Biochemist: What surface does this nanobody cover on its target, a bacterial cyclic nucleotide-binding domain-containing protein?

The target is: MRNQDLFNQLEENRSFAAGQTIFQEGEPGDNLYIVMEGEVDILMGGGHILETVGAGGILGELALVDDKPRSATATARTDCVLAPVSRTHFLALVRLTPSFAIQVMRVMAERLRRTTNQLRD

The starting binder is: QVQLQESGGGLVQAGGSLRLSCAASEHTYSGLYTGWFRQAPGKEREFVAAILLVNGRTYYADSVKGRFTISRDNAKRTQYLQMSSLKPEDTAVYYCAAGDSFKFSSDESGYDYWGQGTQVTVSS

This is the structural model for those sequences.
Amino acid sequence: MRNQDLFNQLEENRSFAAGQTIFQEGEPGDNLYIVMEGEVDILMGGGHILETVGAGGILGELALVDDKPRSATATARTDCVLAPVSRTHFLALVRLTPSFAIQVMRVMAERLRRTTNQLRD
Amino acid sequence: QVQLQESGGGLVQAGGSLRLSCAASEHTYSGLYTGWFRQAPGKEREFVAAILLVNGRTYYADSVKGRFTISRDNAKRTQYLQMSSLKPEDTAVYYCAAGDSFKFSSDESGYDYWGQGTQVTVSS
């Protein structure tokens, strides 16, 4: 096995049909997902949609970052293709390209600002 | 602040091969995807190929599919474009580019960092 193959052995994409649950609030999780195709709904207590995430977006980053259970339920709104990023792959990607961490932090910042604005309303 | 540098361009006869390289500076390597564009004289710059960092997925323009292969050597922080079965219409300046978005793009606007370009000339 070549060294490039070891480094390029990223987890395979996962497909979800519309309506399928990707993960549930309270589950353990140590990966985030990048949405490659489709849309995913993020649901909080009582089934309220907090956010809909499309291609280029990420989800599940909190459990990867803070080692706590999933903070919300993710459900495919459409047929989806997601790229999983485990903690191990996350660290490898950050080592290779630090801007990966910046992009994840930008998503977190945007979500924080959205939540803060909702509290003002 | 990211500096990309292409190499490997030159003159080659039709049917020949070249390998282009793109390297980032030793202290910076940015890009959630990296790729190649090319520009022939008097034409707009067009997408050639890209490779995603997160899963290694590759994308090719129809005009080069089956003839060109993009790859990465992460240890060397270098990406390559292997060009085979070259045709005179492949003559262009080839640019390495990188983007910081999670969403792949075949459009120039999706790329944040660019090299200076390397000339590829394919003679008949």
């Amino acid at each position: 096995m070549r060294n490039q193959d070891l480094f390029n052995q990223l987890e395979e994409n996962r497909s979800f049909a519309a309506g399928q649950t990707i993960f549930q609030e309270g589950e353990p999780g140590d990966n985030l997902y990048i949405v490659m195709e489709g849309e995913v709904d993020i649901l909080m207590g009582g089934g309220h949609i907090l956010e809909t995430v499309g291609a280029g977006g990420i989800l599940g980053e909190l459990a990867l970052v803070d080692d706590k259970p999933r903070s919300a339920t993710a459900t495919a709104r459409t047929d989806c293709v997601l790229a999983p990023v485990s903690r191990t792959h996350f660290l490898a990607l950050v080592r290779l390209t630090p801007s990966f961490a910046i992009q994840v932090m930008r998503v977190m910042a945007e979500r924080l600002r959205r939540t803060t604005n909702q509290l003002r309303d | 602040q990211v500096q990309l540098q292409e190499s490997g361009g030159g003159l080659v006869q039709a049917g020949g091969s070249l390998r282009l390289s793109c390297a980032a500076s030793e202290h910076t390597y940015s890009g959630l995807y990296t790729g190649w564009f090319r520009q022939a004289p008097g034409k707009e710059r067009e997408f050639v190929a890209a490779i995603l960092l997160v899963n290694g997925r590759t994308y090719y323009a129809d005009s080069v599919k089956g003839r060109f292969t993009i790859s990465r050597d992460n240890a060397k922080r270098t990406q390559y474009l292997q060009m085979s079965s070259l045709k005179p219409e492949d003559t262009a300046v080839y640019y390495c580019a990188a983007g910081d978005s999670f969403k792949f793009s075949s459009d120039e606007s999706g790329y944040d960092y660019w090299g200076q370009g390397t000339q590829v000339t394919v003679s008949s």

Structural biologist: A largely hydrophobic patch of helices and strands, with polar residues alongside. Every structure and outcome here comes from computational prediction, and none from measurement. Numbering runs sequentially along each chain, without an antibody scheme.

Biochemist: With the starting binder as the baseline, what does S30G+D107S+E108P do in the first trial?

Structural biologist: Ser30 in CDR1 grazes target Thr97, while Asp107 and Glu108 in CDR3 have no lasting contacts. The predicted effect is neutral, so the baseline stays. Gly30 still grazes Thr97, and the other two positions remain uninvolved, which probably explains the indifference.

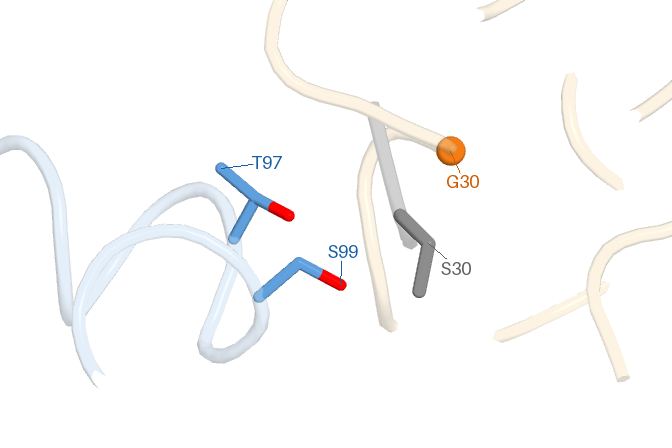
S30G is shown near target Thr97 and Ser99, with the old side chain gray, the new residue orange and target residues blue. Throughout, dashed lines are the polar contacts of just the one model drawn; the text counts only contacts that most of the models share.

Biochemist: What about F104L?

Structural biologist: Phe104 in CDR3 has no consistent target partner, yet predicted affinity is lower. The variant cannot be placed reliably. Contacts don't explain this, though the ring may support the loop's shape.

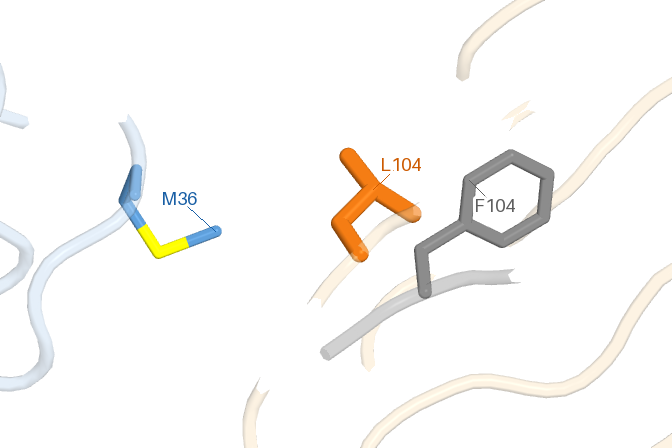
F104L is shown with target Met36.

Biochemist: And V54Y+D100N+F102Y?

Structural biologist: Val54 in CDR2 rests on target Ile34. In CDR3, Asp100 hydrogen-bonds to target Ser99 and, through its backbone, Gln103, while binder Phe102 nestles among target Ile34, Gly56, Ile58, Phe100, Gln103 and Val104. The predicted effect is strongly negative, with no dependable binding mode. Crowding or a buried hydroxyl could be responsible, but the replacements aren't separated.

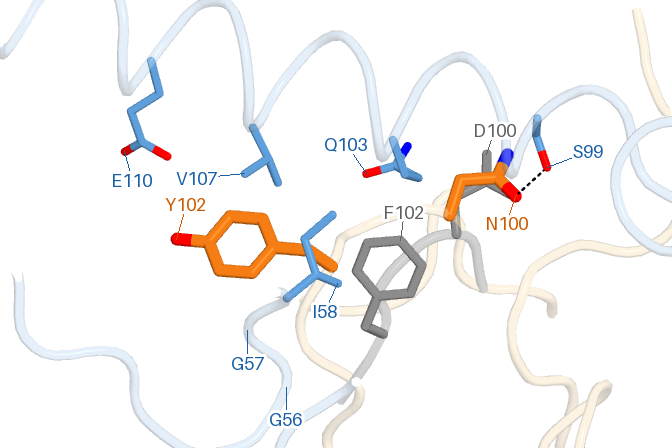
F102Y+D100N is shown with target Gly56, Ile58, Ser99 and Gln103.

Biochemist: How does S30G fare alone?

Structural biologist: Ser30 has only its light touch on target Thr97. Predicted affinity is essentially unchanged, and the replacement isn't kept. Gly30 makes no regular contact, suggesting that touch contributes little.

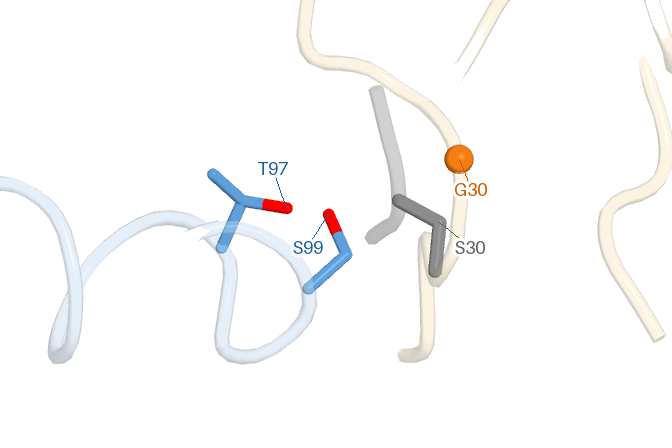
S30G appears beside target Thr97 and Ser99.

Biochemist: What happens with L32Y+V54I+F102Y?

Structural biologist: Leu32 in CDR1 lies against target Phe100 and Gln103, while binder Val54 and Phe102 share target Ile34. Predicted affinity is far lower, and no convincing complex emerges. All three side chains grow, perhaps overfilling the interface. F102Y recurs in this trial, but again in company.

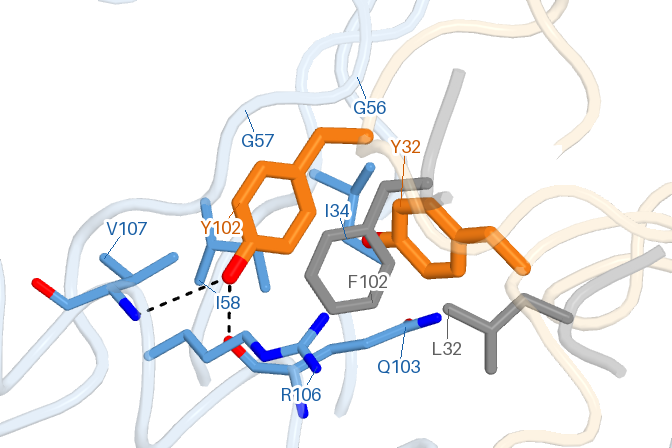
F102Y+L32Y is shown with target Ile34, Gly56, Ile58 and Gln103.

Biochemist: And L53N?

Structural biologist: Leu53 in CDR2 contacts target Leu93, Leu96 and Thr97. This single replacement has a large negative predicted effect, leaving the binder's placement uncertain. An amide among leucines probably gives up water without finding hydrogen-bond partners in return.

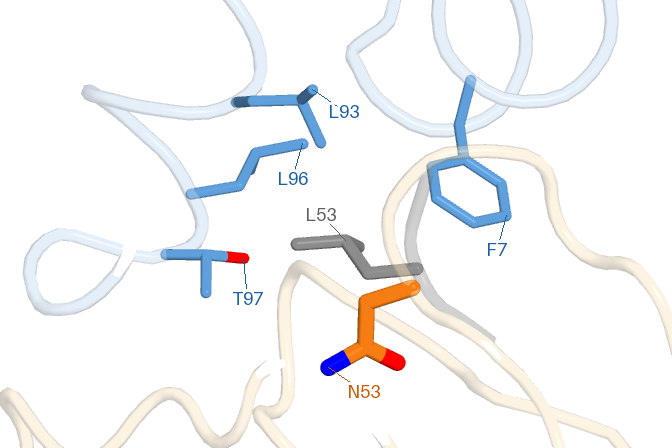
L53N appears with target Phe7, Leu93, Leu96 and Thr97.

Biochemist: What does L32I do?

Structural biologist: Leu32 leans on target Phe100 and Gln103. Predicted affinity is higher, and this becomes the baseline. Ile32 keeps both partners. Elsewhere, the binder's Ser30 backbone bonds to target Thr97, Leu52 reaches target Met36 and Val54 reaches target Leu93, although Leu53 eases off Thr97. Branching closer to the backbone may seat the neighboring loops better.

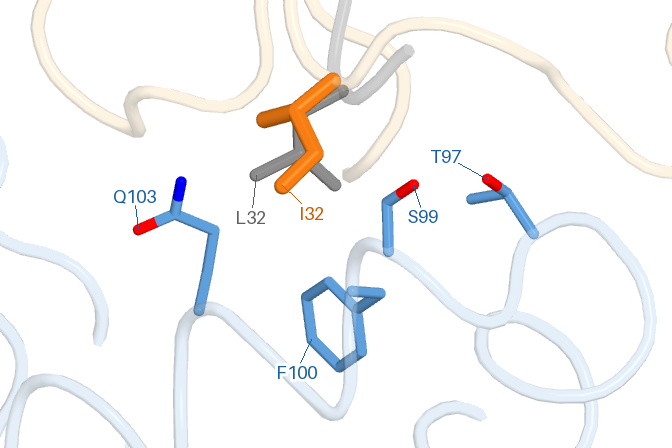
L32I is shown with target Thr97, Ser99, Phe100 and Gln103.

Biochemist: On that baseline, what about Y29F+L52Y+F102T?

Structural biologist: Tyr29 in CDR1 brushes target Thr97 and Ser99, Leu52 in CDR2 meets target Met36, and Phe102 occupies the patch around target Ile34 and Ile58. The predicted effect is positive, so all three carry forward. Phe29 has no stable contact, and Tyr52 keeps Met36. Thr102 touches target Ile34, Phe100 and Gln103 and hydrogen-bonds to the backbone of target Gly56. That bond may repay the lost ring, though no replacement can be credited individually.

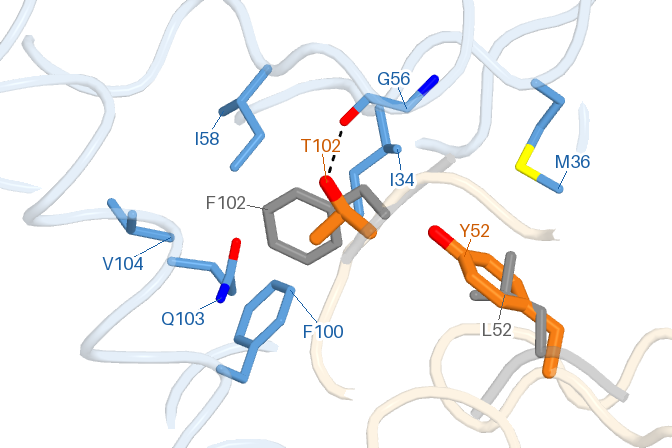
F102T+L52Y appears with target Ile34, Met36, Gly56 and Phe100.

Biochemist: How does Y52F+D100G+K103R compare?

Structural biologist: Tyr52 covers target Met36, Asp100 bonds to target Ser99 and Gln103, and Lys103 in CDR3 lies along target Ala55 and Gly56. Predicted affinity is much lower, without a trustworthy arrangement to inspect. Glycine removes a hydrogen-bonding side chain and may loosen CDR3, but either companion could contribute.

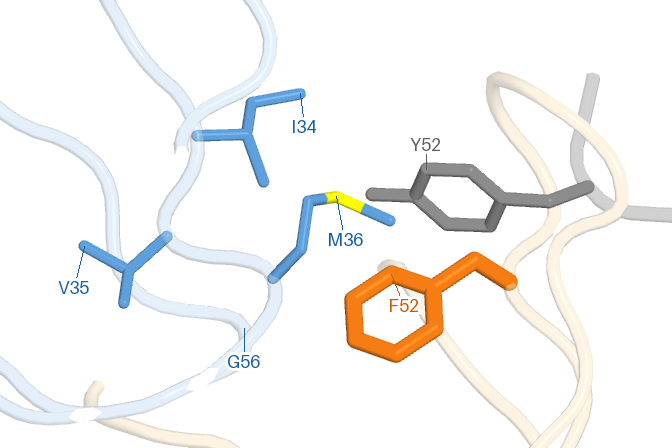
Y52F is shown with target Ile34, Met36 and Gly56.

Biochemist: And T28S+S30G?

Structural biologist: In CDR1, Thr28 has no regular partner, and Ser30 skims target Thr97 and Ser99. Predicted affinity comes out higher, making this the baseline. Ser28 lightly touches target Leu96, Thr97 and Pro98, and Gly30 grazes Thr97. Binder Phe29 now rests on Leu96 with a backbone-to-backbone hydrogen bond, while framework Arg77 loses its bond to that residue. Smaller residues may let CDR1 settle closer. Since S30G is neutral in the starting binder, the gain probably involves T28S or the changed surroundings.

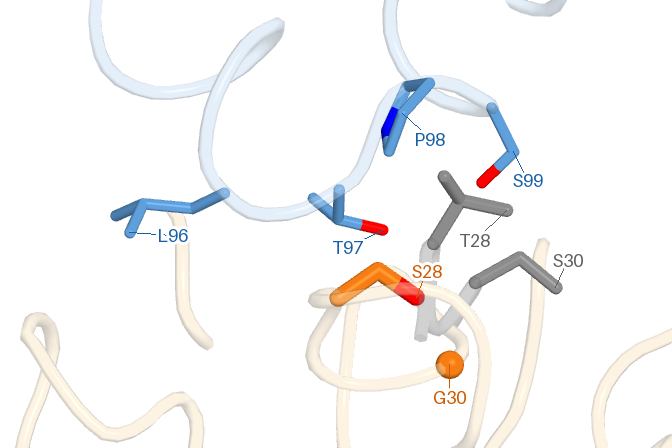
T28S+S30G appears beside target Leu96, Thr97, Pro98 and Ser99.

Biochemist: What comes of the trial with I32V+L53F+D100G?

Structural biologist: Ile32 sits against target Phe100 and Gln103, and Leu53 by now only brushes target Leu10, Leu93 and Thr97. Asp100 still has its hydrogen bonds to target Ser99 and Gln103. The predicted effect is strongly negative. Val32 keeps only Phe100, Phe53 meets target Phe7, and Gly100 holds the backbone bond to Gln103 but loses Ser99. Binder Phe29 also lets go of target Leu96, and binder Val54 loses a backbone bond to target His89. Trimming two side chains while enlarging a third may tilt the binder away from several contacts at once, though the share of each replacement is unknown.

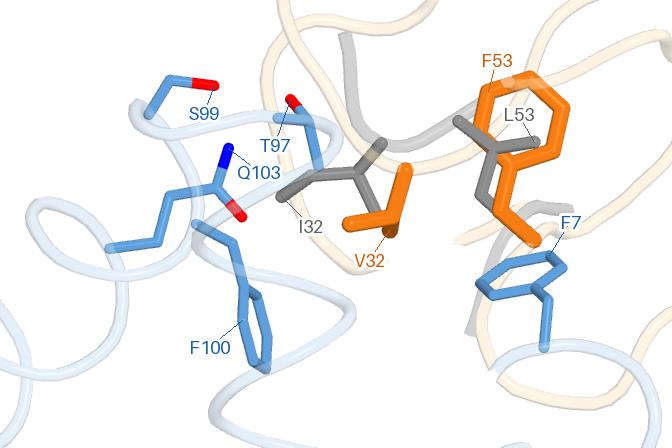
I32V+L53F is shown with target Phe7, Thr97, Phe100 and Gln103.

Biochemist: How about G31P+Y52K+K103T?

Structural biologist: Gly31 in CDR1 hydrogen-bonds through its backbone to target Thr97, Tyr52 lies on target Met36, and Lys103 runs past target Ala55 and Gly56. Predicted affinity is far lower, and the binder finds no reliable position. Proline restricts the backbone and has no amide hydrogen to donate, so it may disturb the approach to Thr97. A charge beside methionine or a shorter side chain at binder position 103 could also cost something, and this trial can't distinguish them.

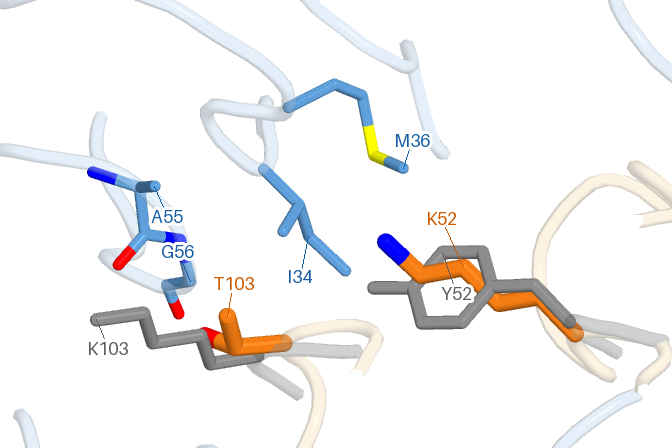
K103T+Y52K is shown with target Ile34, Met36, Ala55 and Gly56, with the variant laid onto the baseline's pose.

Biochemist: What does F29Y do here?

Structural biologist: It restores the starting residue where Phe29 rests on target Leu96 and shares a backbone hydrogen bond with it. The predicted effect is negative. Tyr29 retains both interactions, but binder Val54 loses its backbone bond to target His89. Local contacts don't explain the result; the hydroxyl might shift the binder subtly. Because this replacement stands alone, it does show a predicted preference for phenylalanine in this baseline.

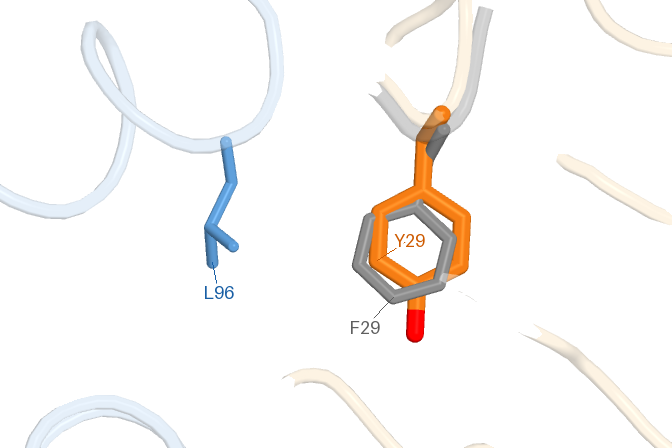
F29Y appears beside target Leu96.

Biochemist: And Y33F+Y52L?

Structural biologist: Tyr33 in CDR1 has no lasting contact with the target, while Tyr52 covers target Met36. With this pair, predicted affinity is lower. Phe33 stays uninvolved, and Leu52 still reaches Met36. The differences lie elsewhere: binder Ile32 loses its packing and Asp100 its backbone bond with target Gln103, and Val54 leaves target Leu93. Binder Leu53 and Thr102 gain packing against target Thr97 and Gly56, respectively. Either tyrosine may help hold the loops in register, which would explain effects at a distance.

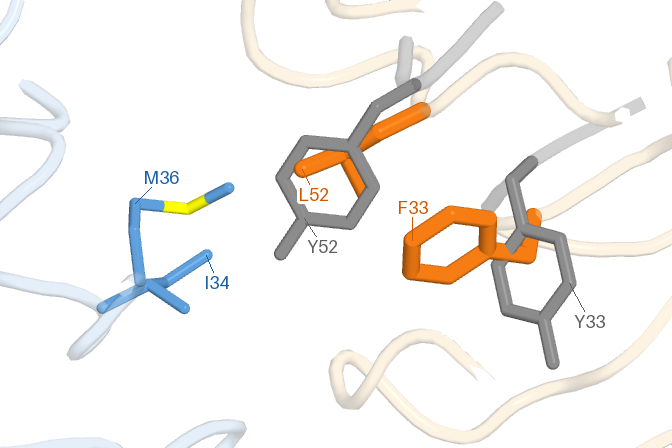
Y52L+Y33F is shown with target Ile34 and Met36.

Biochemist: What happens with I32N+D100S?

Structural biologist: These binder residues work on the same target helix, Ile32 leaning on Phe100 and Gln103, and Asp100 bonding to Ser99 and Gln103. Replacing both has a large negative predicted effect. Asn32 merely skims target Thr97, Phe100 and Gln103, and Ser100 only grazes its predecessor's partners. Binder Thr102 also loses target Ile34. An amide is probably a poor match for the aromatic ring, and serine may be too short to keep the bond to Ser99, but neither is tested alone.

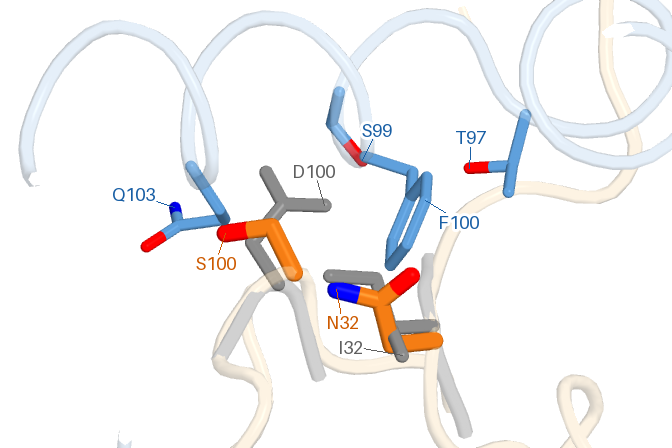
I32N+D100S appears with target Thr97, Ser99, Phe100 and Gln103.

Biochemist: How does V54L fare?

Structural biologist: Val54 fits against target Ile34 and Leu93, with its backbone bonded to target His89. Predicted affinity is much lower, for just one added carbon. Leu54 touches Ile34 and Leu93 and even reaches target Phe100, but the His89 bond is gone. So are binder Asn55's hydrogen bond to target Asn13 and binder Arg57's salt bridge with target Glu37. The longer side chain probably props CDR2 away from the surface, so extra hydrophobic contact comes at the expense of the polar contacts around it.

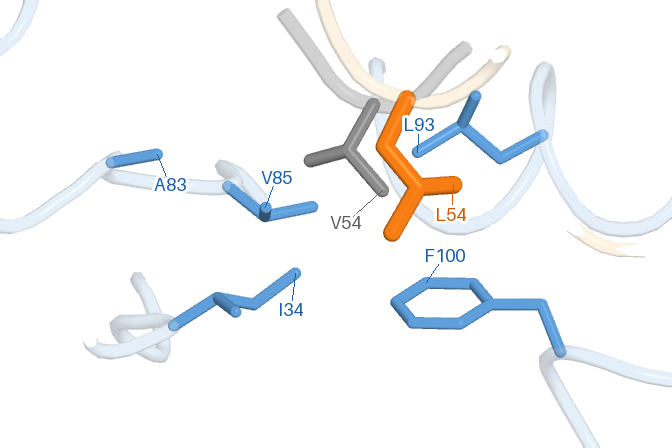
V54L is shown with target Ile34, Ala83, Val85, Leu93 and Phe100.

Biochemist: And L53V+T102F+D107S?

Structural biologist: Leu53 lightly touches target Leu10, Leu93 and Thr97. Thr102 contacts target Ile34, Phe100 and Gln103 and bonds to the backbone of target Gly56, while Asp107 has no regular partner. The predicted effect is negative, so the baseline stays. Val53 settles on Thr97, Ser107 remains free, and Phe102 refills its original patch, including target Ile58 and Val104, without the Gly56 bond. Binder Val54 gains contact with target Phe100, but Arg57 loses its salt bridge, and Asp100 trades its backbone bond to Gln103 for simple packing. Again, added packing seems not to repay lost polar bonds, although the ring can't be blamed alone.

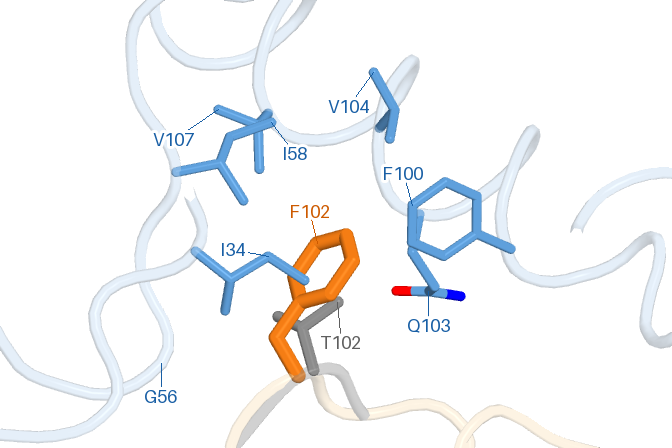
T102F appears with target Ile34, Gly56, Ile58, Phe100, Gln103 and Val104.

Biochemist: Which design is best overall?

Structural biologist: The one carrying T28S+Y29F+S30G+L32I+L52Y+F102T. Its predicted affinity is far higher than the starting binder's, and its interface is modelled with confidence.

Its sequence is: QVQLQESGGGLVQAGGSLRLSCAASEHSFGGIYTGWFRQAPGKEREFVAAIYLVNGRTYYADSVKGRFTISRDNAKRTQYLQMSSLKPEDTAVYYCAAGDSTKFSSDESGYDYWGQGTQVTVSS

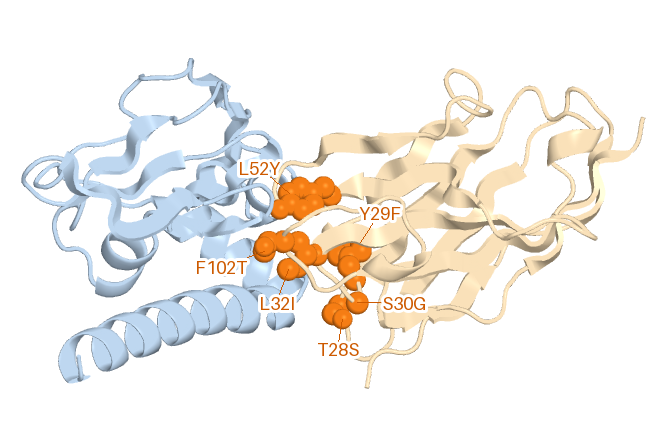
The whole final complex is shown with the target pale blue, the binder pale orange and the side chains that differ from the start as orange spheres.

Biochemist: So what does this target want from a binder?

Structural biologist: The predictions favor compact, branched side chains on the hydrophobic center: binder Ile32 against target Phe100, Val54 against target Ile34 and Leu93, and Thr102 within bonding reach of target Gly56. Single replacements support the first two, while Thr102, like Tyr52 on target Met36, is supported only in combinations. In CDR1, they favor Phe29 on target Leu96, flanked by small residues, with Gly31 bonding to target Thr97.

Around that center, the favored design keeps its polar links: binder Asn55 to target Asn13, Arg57 to target Glu37, and Asp100 to target Ser99 and Gln103. Every trial replacing Asp100 has far lower predicted affinity, though none changes it alone. The predictions argue against extra bulk at binder position 54, a polar amide in place of Leu53, a hydroxyl on Phe29, and swapping Phe104 for leucine even though it has no lasting target contact. Overall, they favor a close fit that preserves the surrounding hydrogen bonds over larger side chains that merely touch more.